Client: The target is an acetylserotonin O-methyltransferase dimerisation domain-containing protein from Chloroflexota. What chemical problem does the site pose?

Consultant: It mixes acidic, basic and hydrophobic side chains across helices and loops, so a binder must accommodate both charges while covering nonpolar surface. All structures and outcomes here are computed, not measured.

Client: The target sequence is: MSTNNGNNCHPQKDIDLDLLIFIERYATNLLKWDILTFFGHHPNNQQTAQDIALEIGRSYRAIRPELGDLAMLGILNKFDNHNQPKYQLTSNPALRSLTLKFSRGKPSVSSLQDRAFIS

My starting antibody Fv, numbered sequentially along each chain, is: VH: EVQLVESGGGLVQPGRSLRLSCTTSGFTLSSYAMSWFRQAPGKGLEWVGFIRTKGSGGTAEYAAFVKGRFTISRDDSRSIAYLQMTSLKPEDTAVYYCSRPGENGTLFGYWGQGTLVTVSS VL: DILMTQTPLSLSVTPGQPASISCKSSQSLLLSDGDSLLYWYLQKPGQSPQLLIYEDDVRASGVPERFSGSGSGTDFTLKIRRVEAEDVGVYYCMQSLQEPPTFGQGTKVEIK

A model of the two together, with the target as the first chain:
């Protein structure tokens, strides 16, 4: 299905508006970007903040509030487990598809920063 | 059991290139992001950058002073992380360390012994 | 970048006496949950850094109880209750709240 398949056909660009809205809603800072990229590569994993931190190279204390925010926004599910909450990508099919798309073919935060230097 | 061993340092002329290796053992490298630090002789510690796991995108971040000249990479099958340095300057003279997160998910819990890079005419 | 300022830069201690090292950050290191992201490292002569304290007051595995960290926000202290010969080296505070992680200048501790 085309990602630009709204009620209006725009011949100018094939911009993925759903992905742009996804980014503006969920990937609002660098840590959230890293977390969503992680879950796009691990869409079925249930992980603690500590496990995630080891892989993305951040302090688990820095990412823990961001994981909480993403859970409140509904992109992650949070499971209480003896003071070690675990997080998993939502079961919502549309959000899962967008998260996979976000992580696979889209530039990282570094790539977007590099593109900002191209005028 | 966890071991990190840096190698590849030495004397090099300004403008040249050098690749440092961080050979790891006692853990599964593919599960960990890896960081590089440096310490100029008689000076303090300075972060160079880090690389995420391939499962998290495999991307790297760099300190502002080295971005564009250095590249961090990993070979998980051989348990080696790399720091490729190009366009070396005398101010890059330092002992370079690689580092892995600690078991509790805190940053920079394990460090290698370091390898000295001297950039001099 | 967050600047980390240590005092003193050098400290001579009689064996068995206490030592105290101050670290001040140019910005608050508080997280939204109230914890502070401050680390303490020891670099013994000729060795690489070793983690002593993380999250301002938690001892890393294998670190003796004579080491303790305290503080919050911008002001942090590392204390060594009874300095031993093996404690000689340079102590660094480090923040990892913001990229890049940054270190203090170091405090050299030696025995009188």

Suppose the first trial swaps in VL D35V. Would that be an upgrade for binding?

Consultant: Yes, a predicted upgrade. Valine gives up the salt bridge to target R61 but still packs against it, and VL L31 gains contact with target A62. With VL D33 and E55 already pairing with R61, a third acid may be dispensable. This becomes the reference, the design to build on.

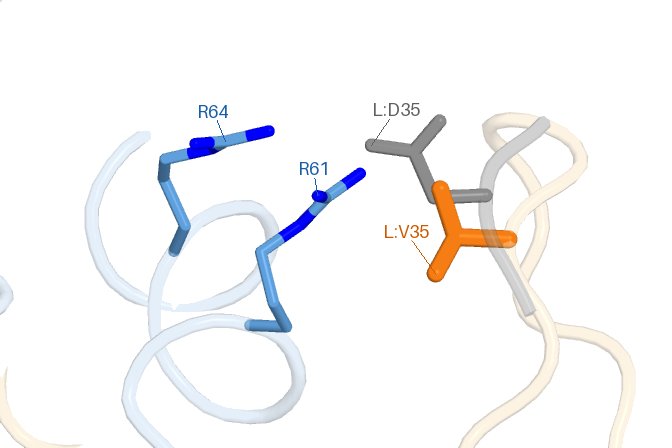
VL D35V near target R61 and R64, with the old side chain gray, the new one orange and target residues blue. Throughout, dashed lines are the polar contacts of just the one model drawn; the discussion ignores those that don't recur across predictions.

Client: Does VH S56G outperform the reference?

Consultant: Yes, it is predicted to, and we keep it. Serine packs against target I56, whereas glycine only grazes it. VH R52 gains a hydrogen bond to the I56 backbone, perhaps because CDR-H2 can settle differently.

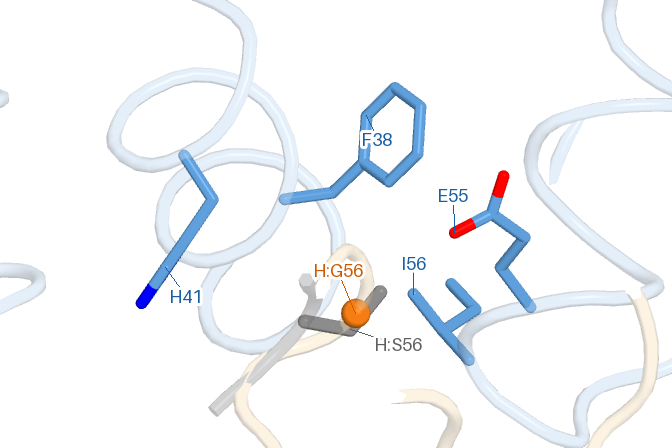
VH S56G near target F38, H41, E55 and I56.

Client: Is VH G55K neutral for binding?

Consultant: No, it is predicted to be highly detrimental. The glycine backbone hydrogen-bonds to target H42, while the lysine variant has no reliable pose. A side chain may disturb that close approach.

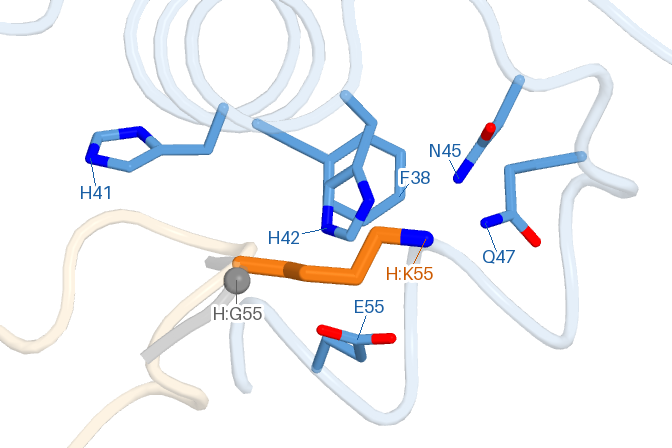
VH G55K laid onto the earlier design's pose, near target F38, H41, H42 and E55.

Client: Any binding benefit from VH Y32W?

Consultant: None, it is a major predicted liability. Tyrosine in CDR-H1 rests against target L54. With tryptophan no dependable complex emerges, possibly because the larger ring fits poorly.

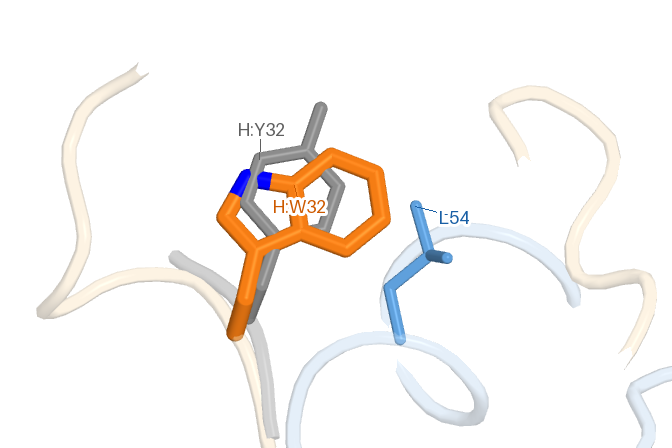
VH Y32W near target L54.

Client: Is the effect of VH G105T on affinity positive, negative or null?

Consultant: Strongly negative, as modelled. This CDR-H3 glycine skims target Q50, S59 and Y60, and threonine packs against Q50. That does not explain the loss, though the loop may need glycine's backbone freedom.

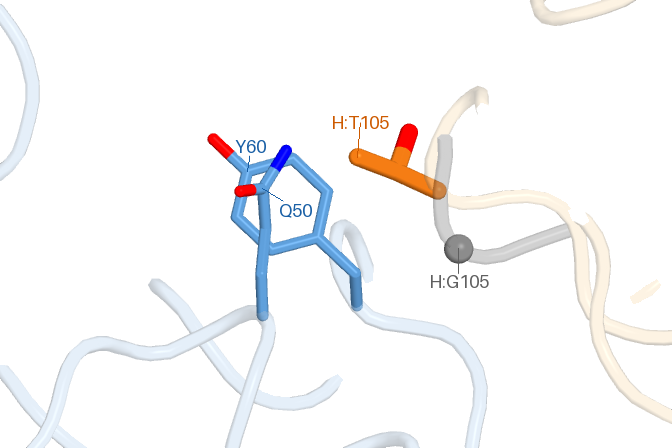
VH G105T near target Q50 and Y60.

Client: Would VH G56N be an upgrade?

Consultant: No, a large predicted downgrade, with no convincing pose. Glycine lies lightly against target T37, F38, E55 and I56. Since it also beats serine, space here is probably tight.

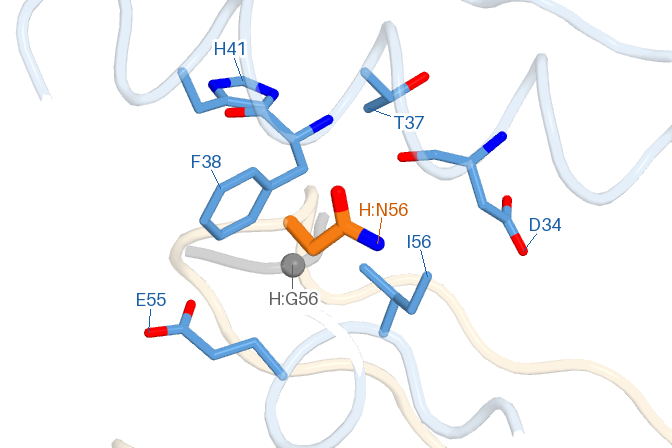
VH G56N near target T37, F38, E55 and I56.

Client: Does VH L107R outperform the reference?

Consultant: Yes, in the prediction, and it carries forward. Like leucine, this CDR-H3 arginine packs against target R58 and S59, but it adds a hydrogen bond to the target G57 backbone. R58 also gains a salt bridge from VH E61 and packing from VL E99. Those acids may offset having two arginines so close.

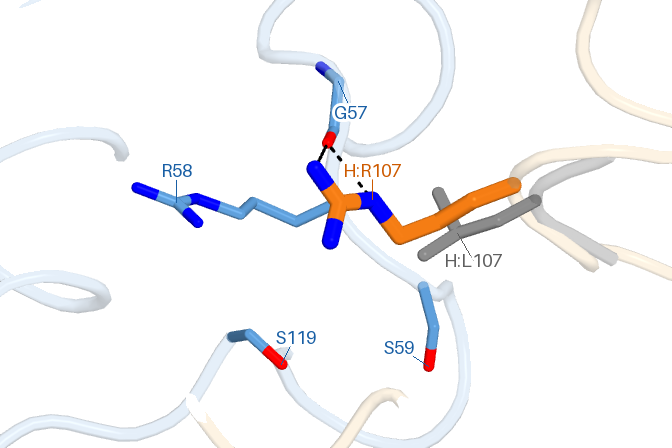
VH L107R near target G57, R58 and S59.

Client: Is VL L31F a neutral change?

Consultant: No, it is computed to be very detrimental. The CDR-L1 ring keeps leucine's contacts with target R61 and A62 and reaches P65, but VH G105 loses a backbone hydrogen bond to target Y60. Wider coverage does not pay here.

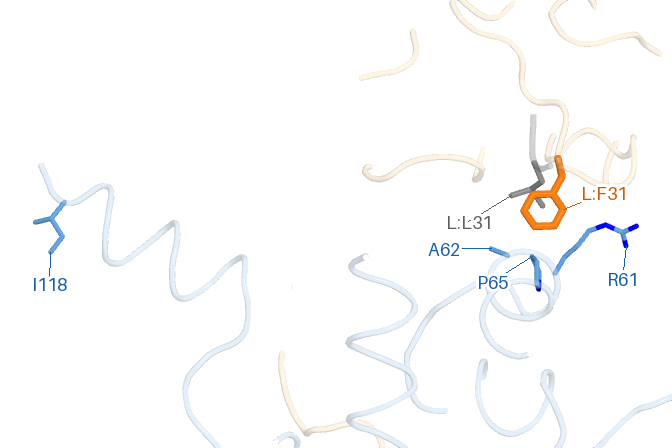
VL L31F near target R61, A62 and P65.

Client: Any benefit from VL Y39P?

Consultant: None, a severe predicted liability. Tyrosine brushes target S59, while proline makes no lasting contact, and VH R107 shifts its packing from S59 to target G57. The tyrosine may support the surrounding loops.

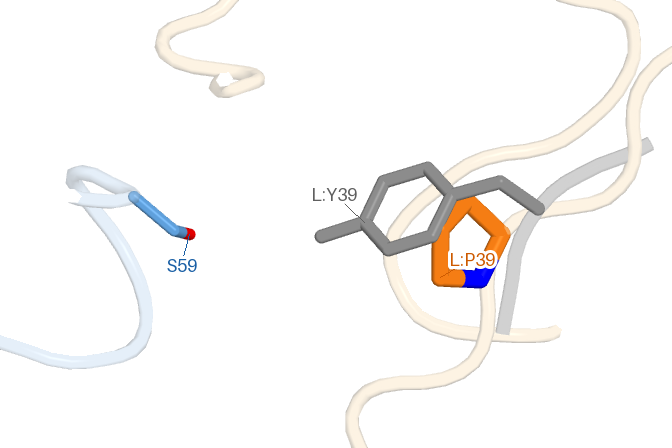
VL Y39P near target S59.

Client: Is VH S31R/G102F/T106E with VL L31F positive, negative or null for affinity?

Consultant: Positive, by prediction, giving a new reference. VH E106 hydrogen-bonds to target Y60, where threonine had no stable contact, and VL F31 again reaches target P65. VH R31, like serine, only grazes target L54 and E55, and position 102 trades a faint touch on target Q50 for one on L54.

VL E55 gains a hydrogen bond to Y60 and VL D33 packs against target R61, while the VH G105 bond to Y60 and VL E99's packing on target R58 disappear. Better bonding to Y60 may compensate for the phenylalanine, but no single substitution can be credited.

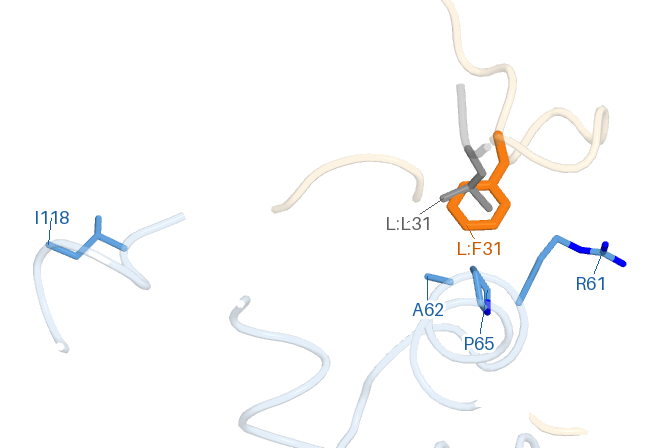
VL L31F, one of this trial's substitutions, near target R61, A62 and P65.

Client: Suppose we swap in VH Y32G. An upgrade?

Consultant: No, a predicted downgrade. Packing on target L54 dwindles to a light touch. Given the tryptophan result, tyrosine seems well sized for covering that leucine.

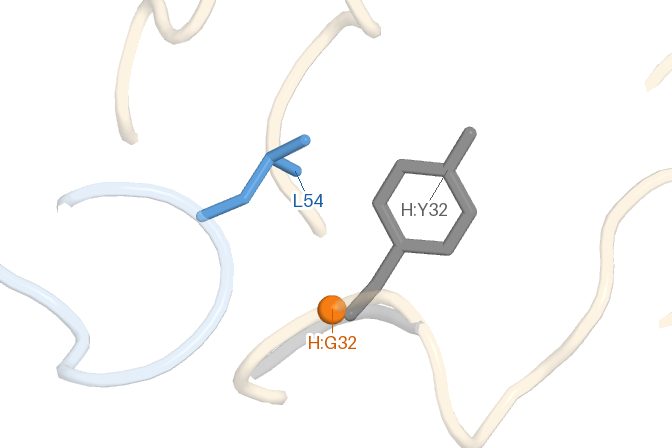
VH Y32G near target L54.

Client: Does VH G55A outperform the reference?

Consultant: No, it is predicted to underperform badly. Alanine packs against target H42, but the backbone hydrogen bond goes. Even a methyl group apparently disrupts this arrangement.

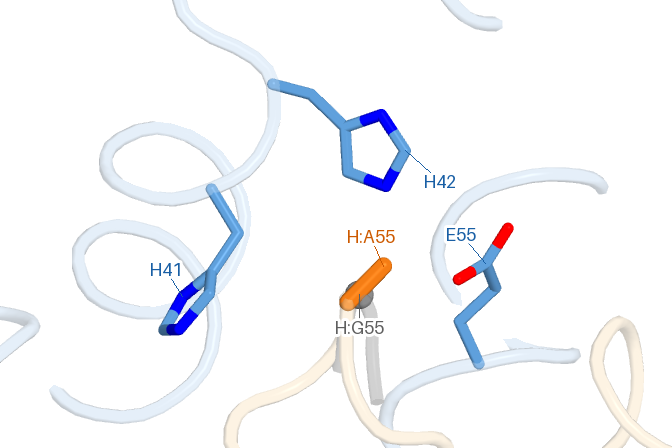
VH G55A near target H41, H42 and E55.

Client: Is VH R107E neutral?

Consultant: No, the computed effect is sharply detrimental. Glutamate still packs against target R58 and S59, but hydrogen-bonds to the S59 backbone instead of G57's. The VH E106 bond to target Y60 and VL D33's packing on target R61 also vanish. An acid looks attractive beside R58, yet it forms no salt bridge and may repel the binder's nearby acids.

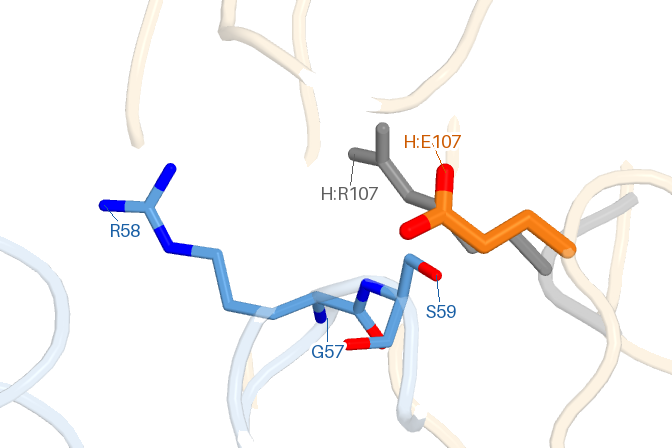
VH R107E near target G57, R58 and S59.

Client: Any benefit from VH P101G?

Consultant: None, it is an expected liability. Proline packs against target L54, which glycine hardly reaches, and VH E106 loses its bond to target Y60. Proline probably both covers the leucine and steadies CDR-H3.

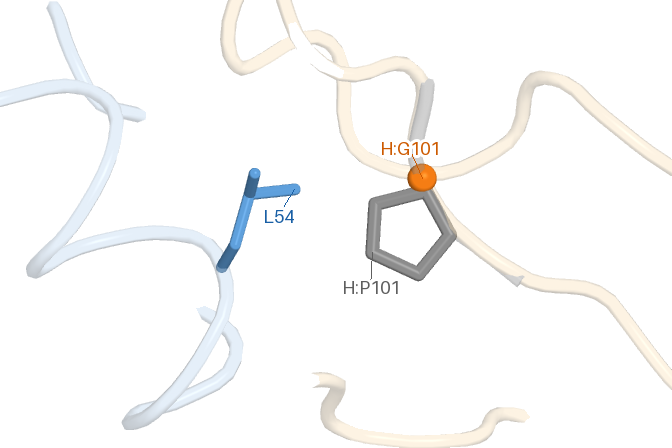
VH P101G near target L54.

Client: What is the effect of VH Y32T/R52L/E103P with VL F31I?

Consultant: Strongly negative in the model, with no trustworthy pose. In the reference, VH Y32 packs against target L54, VH E103 grazes it, and VL F31 covers target R61, A62 and P65. VH R52 forms a salt bridge with target D34 and hydrogen-bonds to the I56 backbone, which leucine's side chain cannot do. That is a plausible cause, but the blame cannot be apportioned.

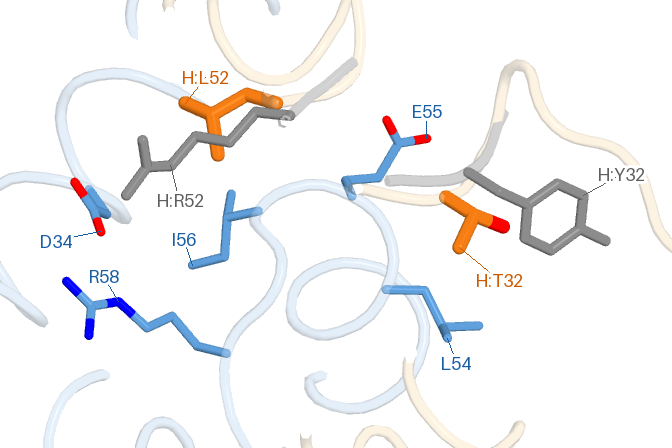
VH R52L and Y32T near target D34, L54, E55, I56 and R58.

Client: Would VH G55T be an upgrade?

Consultant: No, a predicted downgrade. Threonine packs against target H41 and H42, and both it and the VH G56 backbone hydrogen-bond to target E55. However, the backbone bond to H42 is lost, along with VL D33's packing on target R61. The new bonds may explain why the penalty is milder than alanine's.

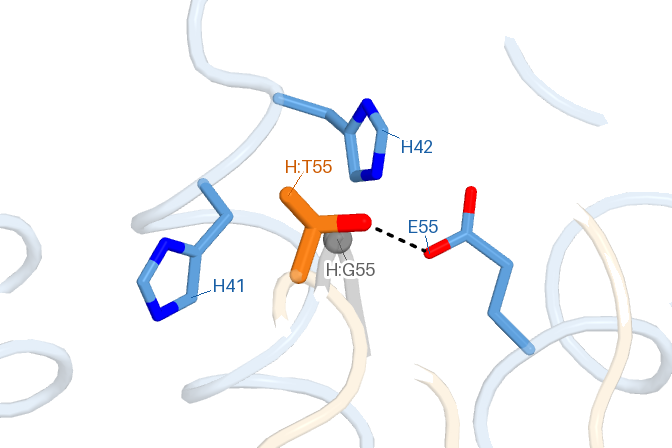
VH G55T near target H41, H42 and E55.

Client: Which design is best overall?

Consultant: The one carrying VH S31R/S56G/G102F/T106E/L107R and VL L31F/D35V. It has a confidently modelled interface and is predicted to bind far better than the start.

Its sequence is: VH: EVQLVESGGGLVQPGRSLRLSCTTSGFTLSRYAMSWFRQAPGKGLEWVGFIRTKGGGGTAEYAAFVKGRFTISRDDSRSIAYLQMTSLKPEDTAVYYCSRPFENGERFGYWGQGTLVTVSS VL: DILMTQTPLSLSVTPGQPASISCKSSQSLLFSDGVSLLYWYLQKPGQSPQLLIYEDDVRASGVPERFSGSGSGTDFTLKIRRVEAEDVGVYYCMQSLQEPPTFGQGTKVEIK

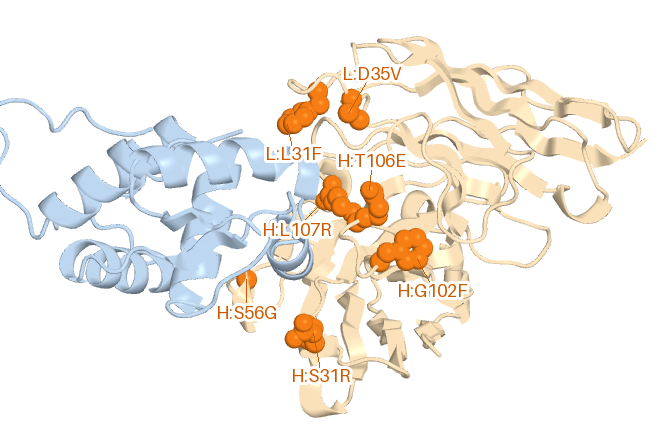
The final complex, with the target pale blue, the binder pale orange and side chains that differ from the start as orange spheres.

Client: So what does this target want from a binder?

Consultant: The predictions favor covering target L54 with VH Y32 and P101, and keeping glycines at VH 55, 56 and 105. They favor arginine at VH 107 for the target G57 backbone. The best design also uses VH R52 for target D34 and I56, and hydrogen bonds from VH A33 and T53 to target L54 and E55.

Acids meet the target's arginines: VH E61 and VL E99 at R58, and VL D33 and E55 at R61, where nonpolar VL V35 is preferred to another acid. VH E106 and VL E55 hydrogen-bond to target Y60. VL F31 is favored only alongside its accompanying VH substitutions.

The predictions argue against side chains at those glycines, tryptophan or glycine at VH 32, glycine at VH 101, glutamate at VH 107 and proline at VL 39. Added packing is no guarantee of improvement, especially when it costs a backbone hydrogen bond.